# Reading a nanobody interface with a PspA-associated domain

The target is a bacterial PspA-associated domain-containing protein, or possibly one domain of it. Its binding site combines strand residues, neighbouring loops and a little helical surface, mixing hydrophobic patches with charged groups.

Target sequence: MIVRIATEGQYKLADEAADRLNKLDNDAVAAAEAGDEPRFLELFAQIISVIRTEGTPLPADELHGSDVIVPPPDTSYEEARHEFTGDGLIPG

Starting nanobody (VHH): QLQLVESGGGLVQAGGSMRLSCAASRNIANYEVGWHRQAPGKQRELVAKIDYGDTDYADSVKGRFTISRDNTKNTVYLQMNSLKVEDTAVYYCAAKKYMRTEDYWGQGTQVTVSS

The two are predicted to dock like this:
Amino acid sequence: MIVRIATEGQYKLADEAADRLNKLDNDAVAAAEAGDEPRFLELFAQIISVIRTEGTPLPADELHGSDVIVPPPDTSYEEARHEFTGDGLIPG
Amino acid sequence: QLQLVESGGGLVQAGGSMRLSCAASRNIANYEVGWHRQAPGKQRELVAKIDYGDTDYADSVKGRFTISRDNTKNTVYLQMNSLKVEDTAVYYCAAKKYMRTEDYWGQGTQVTVSS
């Protein structure tokens, strides 16, 4: 899985890290739907942390298609919560 | 549903310029938008992408193609300069929403570069 953090760069995630990312996304969708700003922001930070610490950075000068694009880490709650809606990364 | 419509293709002489447009049915500021092309008998290839103002290009088009976005018109452009015969292809616009794995695709626009 190739994940891009907008404004930062691209990372390659192994299947186990991708599964954790999917779980965190589902939880973030639920927090956004509940209007739980503190919980949502905690989950968004964990999403960024999984990508940065468990992913392998890809060179910035290589063109890669992204499988998933994550909002910039400094995105406000109001902007970010709108990206976490619906069925999440893997519907079902 | 997001709908994408490409336009601006046609016939152009080698060395010429052309601008493609990808009009979206709604705001796409929070989408990564890419231009792909597919020549007859070849695999579809990504040639340029834009997200949040960051742009990336395939080596084969770098310095000749420029991707840009006008969020007030919900439109992404591909400015193609110094066109070569090998740029002949159907050009597709694709968009990926943040936090989603599915792409939205247009139906394509033909670009033909004649010598």
């Amino acid at each position: 899985m190739i994940v891009r953090i907008a404004t930062e760069g691209q990372y390659k995630l192994a299947d186990e890290a991708a599964d954790r990312l999917n779980k965190l996304d589902n939880d973030a969708v639920a927090a956004a739907e509940a209007g739980d700003e503190p919980r949502f922001l905690e989950l968004f930070a964990q999403i960024i942390s999984v990508i940065r610490t468990e992913g392998t950075p890809l060179p910035a000068d290589e063109l890669h298609g992204s499988d998933v694009i994550v909002p910039p880490p400094d995105t406000s709650y109001e902007e970010a919560r709108h990206e976490f809606t619906g069925d999440g990364l893997i519907p079902g | 549903q997001l709908q994408l419509v490409e336009s601006g293709g046609g016939l152009v002489q080698a060395g010429g310029s052309m601008r493609l447009s990808c009009a979206a049915s709604r705001n796409i500021a929070n989408y990564e938008v890419g231009w792909h092309r597919q020549a007859p008998g070849k695999q579809r290839e990504l040639v340029a992408k834009i997200d949040y103002g960051d742009t990336d290009y395939a080596d084969s088009v770098k310095g000749r193609f420029t991707i840009s976005r006008d969020n007030t018109k919900n439109t992404v452009y591909l400015q193609m300069n110094s066109l070569k015969v090998e740029d002949t292809a159907v050009y597709y616009c694709a968009a990926k929403k943040y936090m989603r794995t599915e792409d939205y695709w247009g139906q394509g626009t033909q670009v033909t570069v004649s010598s």

The site includes target R4, the stretch from L63 to P72, and a region around E83 and L89. Residues are numbered sequentially along each chain, not by an antibody scheme. All structures and binding outcomes here come from computation rather than measurement. Each mutant is built on and compared with the baseline, the best design so far.

## The CDR loops against target R4, I69 and E83

Q: Does binding get better or worse when the binder carries Y98S?

A: Worse, the model predicts. In CDR3, binder Y98 rests against target A6, I69, P71 and E83. Serine is probably too small to cover this largely nonpolar patch, though the mutant has no reliable modelled position on the target. The starting design remains the baseline.

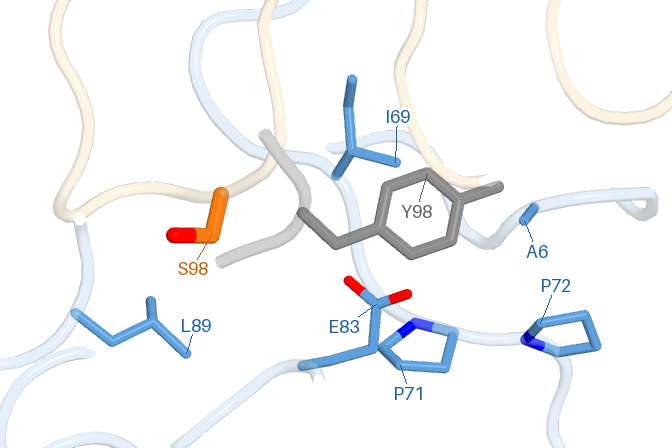
Binder Y98S near target A6, I69, P71 and E83, with the old side chain gray, the new one orange and target residues blue. Throughout, dashed lines are the polar contacts of just the one model drawn; the text counts only contacts that most of the models share.

Q: Should D51Q and M99I go into affinity maturation together?

A: No; predicted binding falls sharply. Binder D51 in CDR2 lies against target R4. Binder M99 in CDR3 nestles among target D25, V70, P71, E83, F84 and L89, and its backbone hydrogen-bonds to that of target I69. The mutant cannot be placed with confidence. Losing a negative charge could hurt, as could replacing flexible methionine with branched isoleucine.

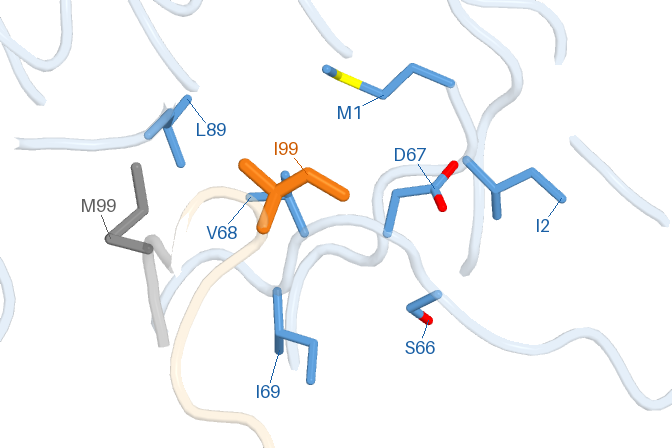
Binder M99I, with the mutant laid onto the earlier design's pose, near target D67, V68, I69 and L89.

Q: Does D51Q alone cost anything in binding?

A: Yes, a great deal of predicted binding is lost, even with binder M99 intact. Glutamine is longer than aspartate and neutral, so it may sacrifice both fit and attraction beside the positive target R4. No dependable complex emerges to confirm this.

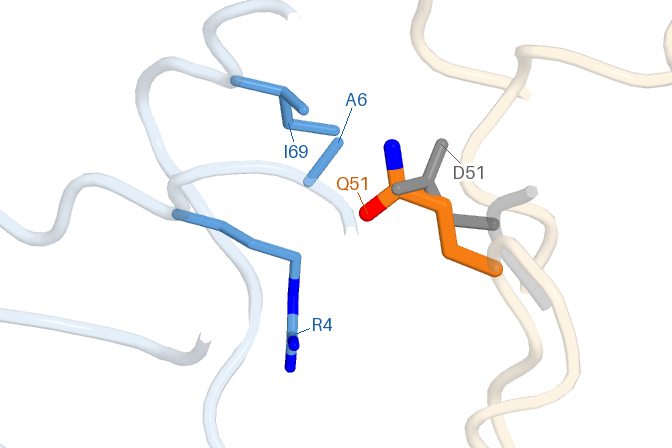
Binder D51Q with target R4, A6 and I69.

Q: If the baseline acquires E32N, which way does binding move?

A: Steeply downward, by prediction. Binder E32 in CDR1 forms a salt bridge with target R4 and touches target I69. Shorter, uncharged asparagine cannot make that bridge, a plausible reason for the loss, although its own contacts are uncertain.

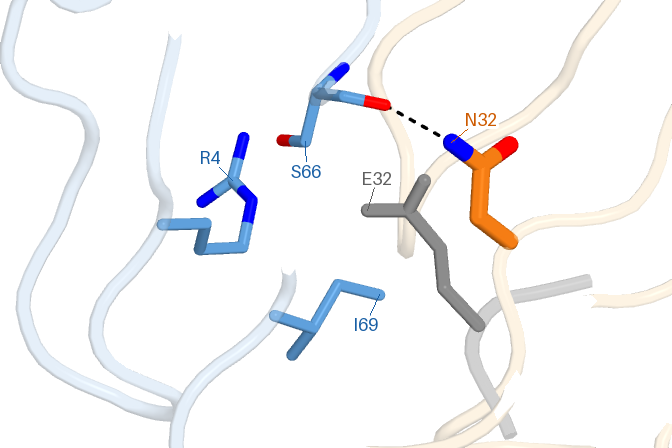
Binder E32N with target R4, S66 and I69.

Q: Is the R100Y mutant worse at binding than the baseline, or better?

A: Worse, as modelled. Binder R100 in CDR3 only grazes target D67, V68, T85, G88 and L89, and the tyrosine has no trustworthy placement. Such light contacts do not explain the decline.

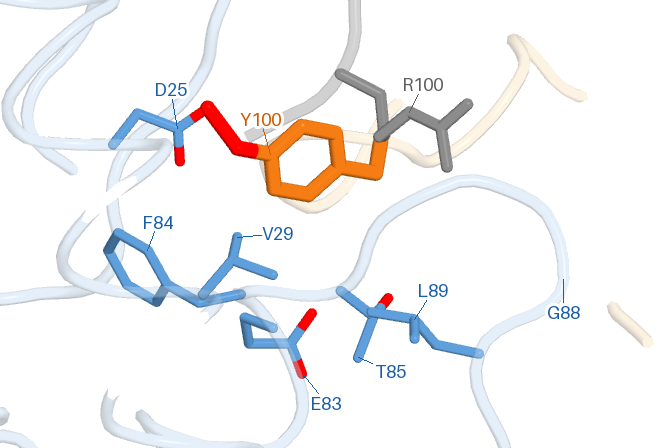
Binder R100Y with target E83, F84, T85, G88 and L89.

Q: What happens to binding when the binder carries A58T and Y98K?

A: It is expected to deteriorate greatly. Binder A58 in CDR2 just brushes target L63, whereas binder Y98 covers the patch around target I69 and P71. Putting a charged, flexible lysine where that ring sat is a likely problem, but the binding mode is unresolved and A58T may share responsibility.

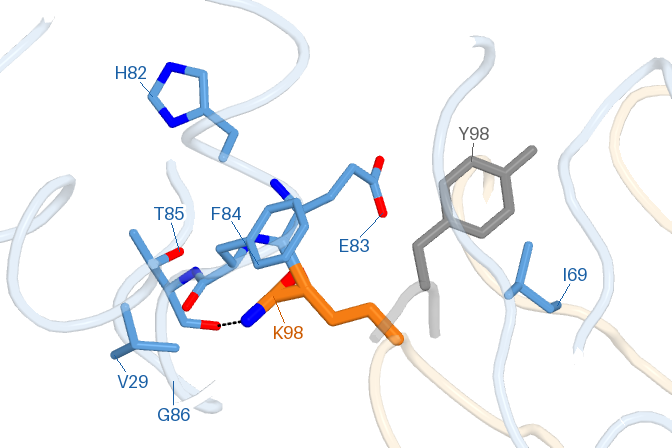
Binder Y98K with target I69, H82, E83 and F84.

Q: Does binding get better or worse with D51W and T101F?

A: Worse, according to the prediction. Binder D51 sits against target R4, and binder T101 in CDR3 hydrogen-bonds to the backbone of target L89. The two bulky rings remove a charge and a hydroxyl that seem suited to those partners. Neither is placed reliably, and their effects cannot be separated.

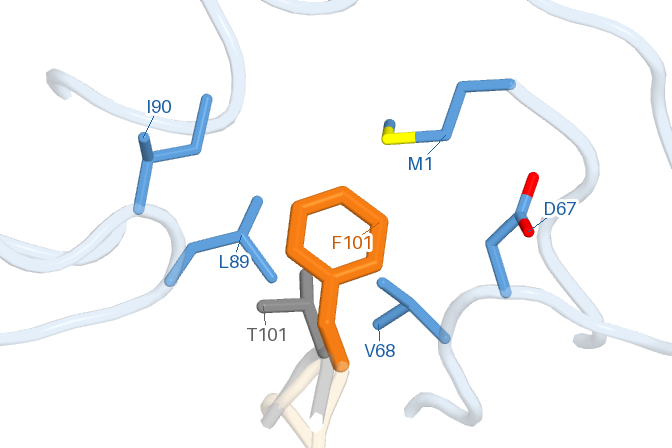
Binder T101F with target D67, V68, L89 and I90.

Q: Should Y98N and T101I go into affinity maturation?

A: No; the pair is predicted to undermine binding severely. Asparagine lacks the broad face that binder Y98 presents to target I69 and P71. Isoleucine keeps threonine's branching but offers no hydroxyl to the backbone of target L89. Either loss could matter, and no convincing complex is available to distinguish them.

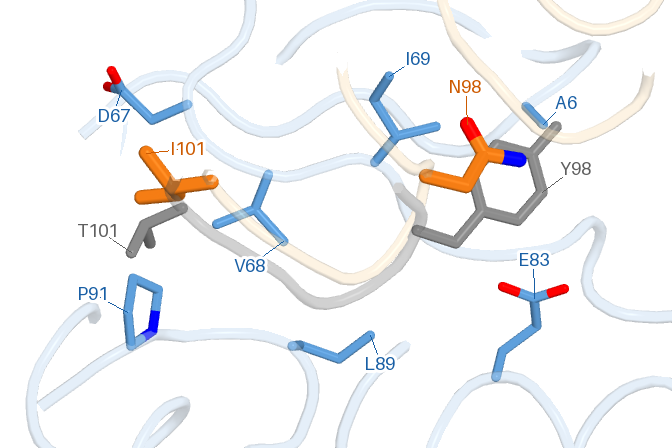
Binder Y98N and T101I with target A6, I69, E83, L89 and P91.

Q: Does combining N30H with E32N cost anything in binding?

A: Yes, computed binding drops. In CDR1, binder N30 touches and hydrogen-bonds to target E83, while binder E32 pairs with target R4. The new contacts are unknown, but E32N is harmful alone and could account for the decline. This drop is milder than with E32N alone, for reasons the contacts do not reveal.

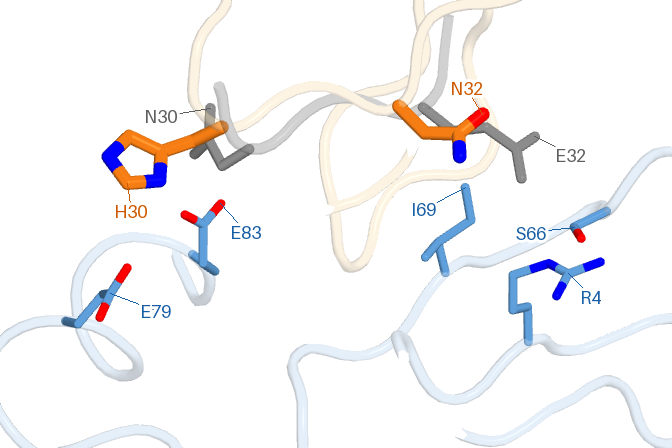
Binder N30H and E32N with target R4, S66, I69 and E83.

Q: If the baseline acquires N30L and E32Y, where does binding go?

A: Far downward, the model suggests. Leucine's side chain cannot hydrogen-bond to target E83, and tyrosine brings bulk without a negative charge to target R4. The mutant settles into no clear arrangement, so the loss of these polar pairings is only a likely explanation.

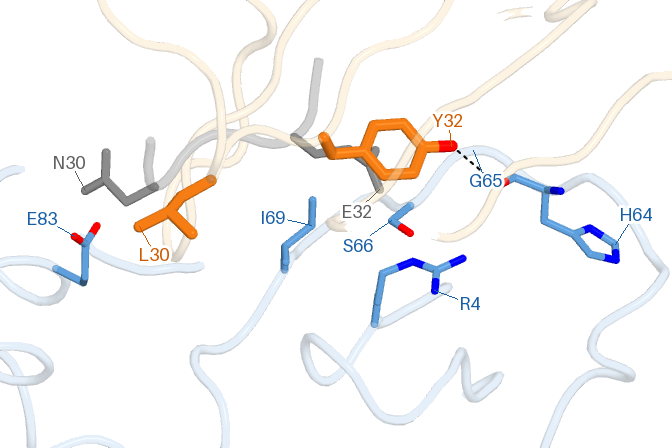
Binder N30L and E32Y with target R4, S66, I69 and E83.

## CDR3 along the target strand and the L89 loop

Q: Is the T101S mutant worse at binding than the baseline, or better?

A: Worse, by prediction. Serine retains a hydroxyl that could in principle reach the backbone of target L89, as binder T101 does. Threonine's methyl group may help orient that bond or shape the loop, but the mutant's geometry is too uncertain to tell.

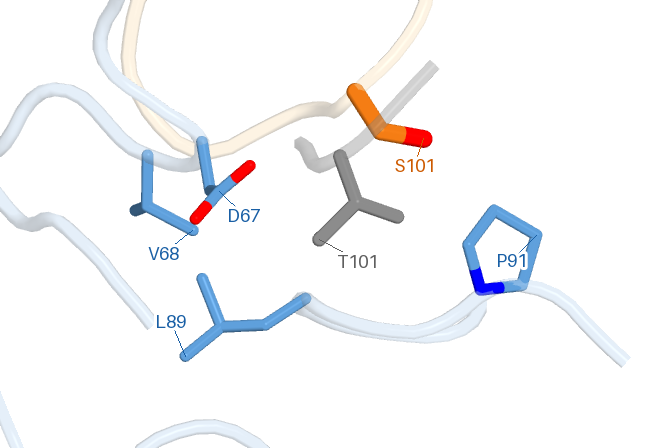
Binder T101S with target D67, V68, L89 and P91.

Q: What happens to binding when the binder carries M99Y?

A: Modelled binding deteriorates sharply. Methionine can bend to fit the pocket lined by target V70, P71, F84 and L89. A wide, rigid tyrosine probably fits poorly and might also disturb the backbone hydrogen bond to target I69. The model finds no secure alternative placement.

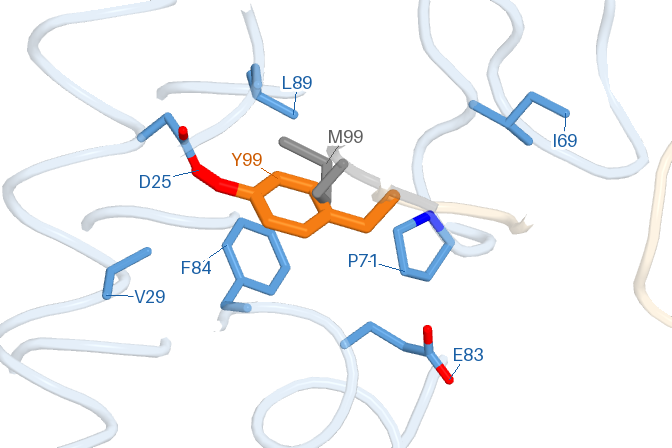
Binder M99Y with target D25, P71, E83, F84 and L89.

Q: Does binding get better or worse with E32L and K96F?

A: Much worse, the model predicts. Binder K96 in CDR3 runs along target S66, D67 and I69 and hydrogen-bonds to the D67 backbone, while binder E32 bridges to target R4. Two hydrophobic replacements probably leave those polar partners unsatisfied. Their contacts are unresolved, and the effect of K96F alone is unknown. The baseline is still the starting design.

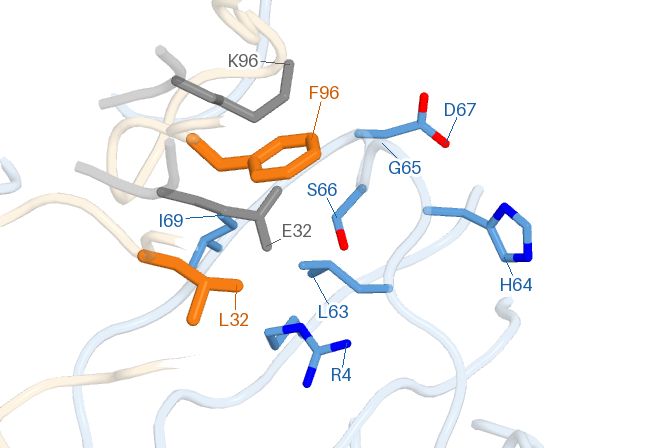
Binder E32L and K96F with target R4, S66, D67 and I69.

## The surface around target R4 and L63, and the neighbouring CDR3 contacts

Q: Should D56F and D103T go into affinity maturation?

A: Yes; together they boost predicted binding greatly. In CDR2, binder D56 only skims target A60 and L63, whereas F56 lies against target R4. An aromatic face can pair favorably with arginine's flat, charged group. Binder position 103 in CDR3 makes no lasting target contact before or after. The contacts therefore point toward F56, but neither change is tested alone and T103 could act indirectly. Both are carried into the new baseline.

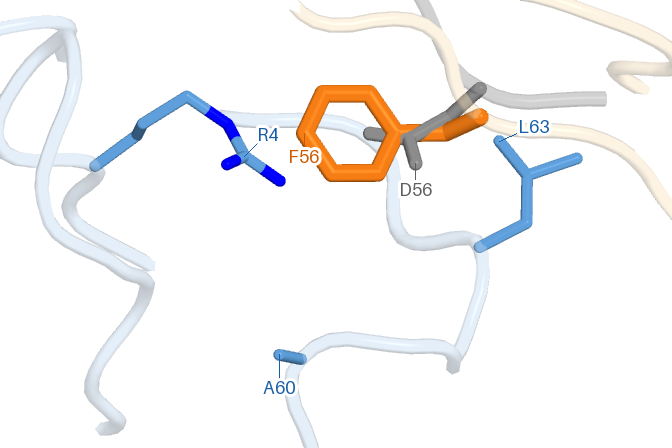
Binder D56F with target R4, A60 and L63.

Q: Does E32V cost this baseline anything in binding?

A: Yes, the predicted loss is large. Here binder E32 hydrogen-bonds to target S66, besides bridging to target R4 and touching I69. Valine's side chain can make neither polar interaction, and the mutant has no dependable fit. Binder F56 apparently cannot stand in for the glutamate beside target R4.

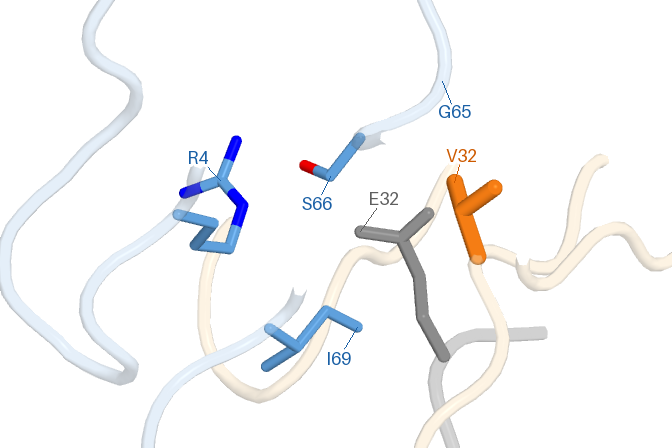
Binder E32V with target R4, G65, S66 and I69.

Q: If the baseline acquires R100N, which way does binding move?

A: Downward, as computed. In this baseline, binder R100 hydrogen-bonds to both the backbone and side chain of target T85. Asparagine makes only glancing contact with target D67, V68, G88 and L89, and is probably too short to reach T85. Since R100Y also fares worse on a baseline without those bonds, they may be only part of arginine's value.

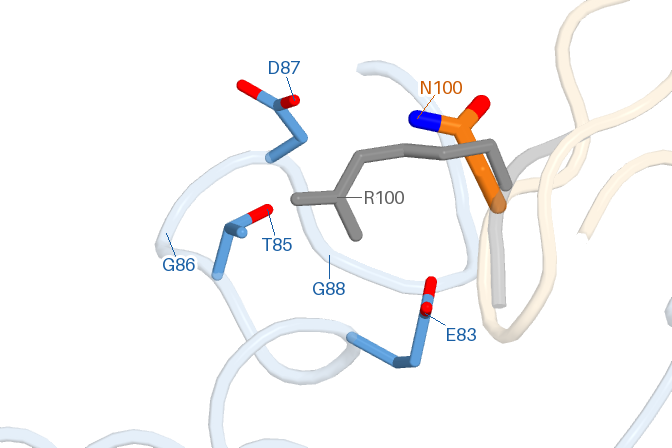
Binder R100N with target E83, T85, G86 and G88.

Q: Is the Y98F mutant worse at binding than the baseline, or better?

A: Far worse, by prediction. Phenylalanine keeps the ring that meets target A6, I69, P71 and E83, yet the mutant cannot be positioned reliably. The hydroxyl therefore seems important, and ring size alone cannot account for the preference for tyrosine. Binder Y98 shows no hydrogen bond to the target, so the contacts leave the reason open.

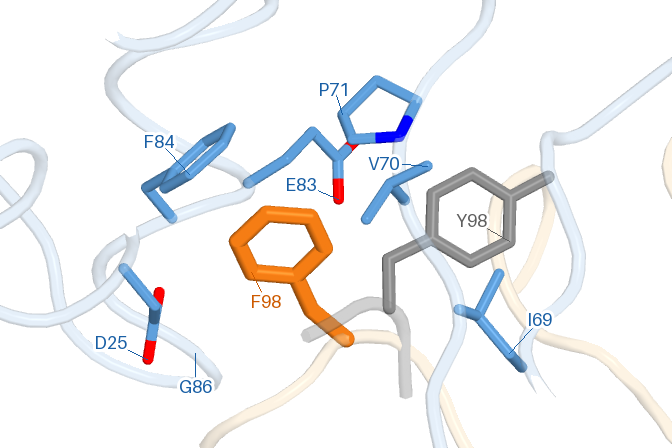
Binder Y98F with target I69, V70, P71 and E83.

Q: What happens to binding when the binder carries K49M?

A: It is expected to improve greatly. Binder K49 in CDR2 touches target L63 and hydrogen-bonds to target S66 and the H64 backbone, but it also holds a positive charge near target R4. Methionine keeps the L63 contact and gives up both bonds, while binder E32 gains a hydrogen bond to the backbone of target S66. Relief of charge repulsion, perhaps aided by that new bond, seems to outweigh what is lost. K49M joins the baseline.

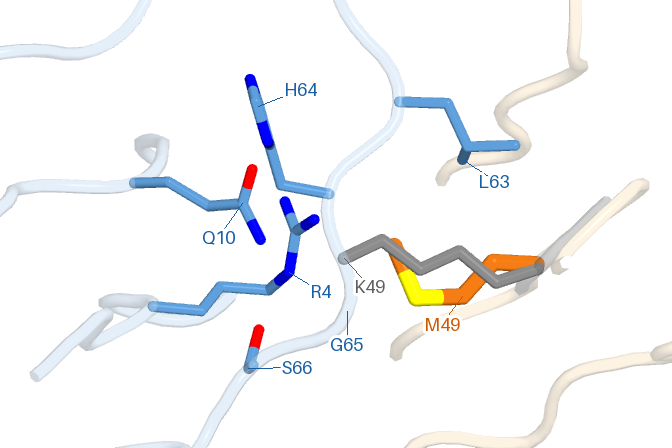
Binder K49M with target R4, L63, H64 and S66.

Q: Does binding get better or worse with A58T alone?

A: Worse, the model predicts. Both alanine and threonine make only faint contact with target L63, but the mutant loses the bond between binder E32 and the backbone of target S66. The larger, branched side chain may shift the interface indirectly. The baseline keeps A58.

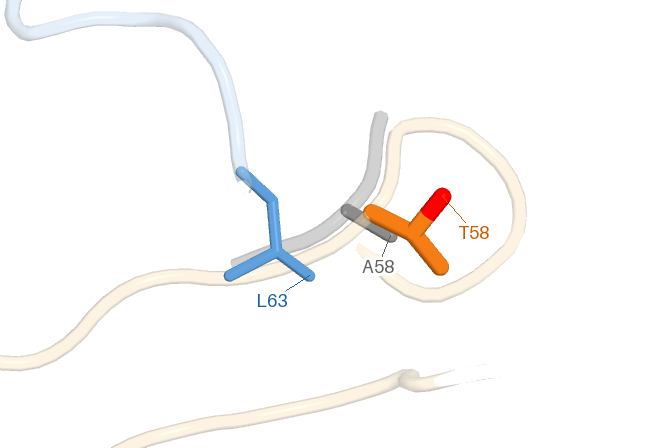
Binder A58T with target L63.

## The whole interface

The best design overall carries K49M, D56F and D103T. It is predicted to bind far better than the starting nanobody, and its interface is modelled with confidence.

Final nanobody: QLQLVESGGGLVQAGGSMRLSCAASRNIANYEVGWHRQAPGKQRELVAMIDYGDTFYADSVKGRFTISRDNTKNTVYLQMNSLKVEDTAVYYCAAKKYMRTETYWGQGTQVTVSS

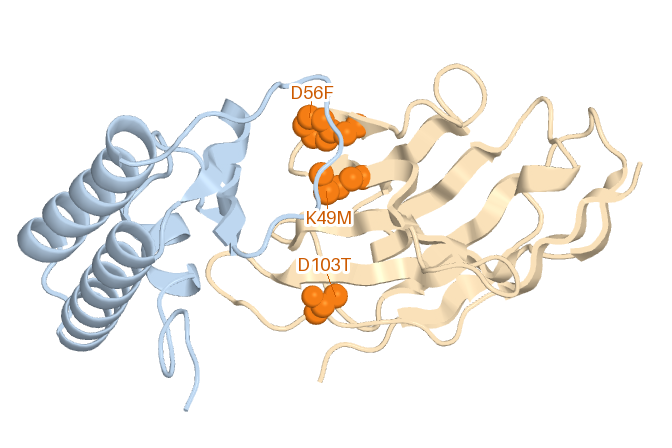
The whole final complex, with the target pale blue, the binder pale orange and side chains that differ from the start as orange spheres.

Around target R4, the predictions favor acidic and aromatic neighbours: binder E32 for the salt bridge and bonds to target S66, a short acidic D51, and F56 against the arginine, although F56 is tested only alongside T103. Neutral methionine is preferred to lysine at binder position 49, where it joins framework L46 against target L63. Small alanine is preferred to threonine at binder position 58.

In CDR3, they favor tyrosine with its hydroxyl at 98, flexible methionine at 99, long, hydrogen-bonding arginine at 100 and threonine at 101. Binder N30 against target E83, binder Y52 against target T7 and P72, and binder K96 along target S66, D67 and I69 complete the modelled interface, though none is changed on its own.

The predictions argue against a positive charge at binder position 49, against removing the acid at 32 or 51, and against a bulky ring at 99. Even conservative changes in the contacting part of CDR3 call for caution, since both Y98F and T101S lower predicted binding.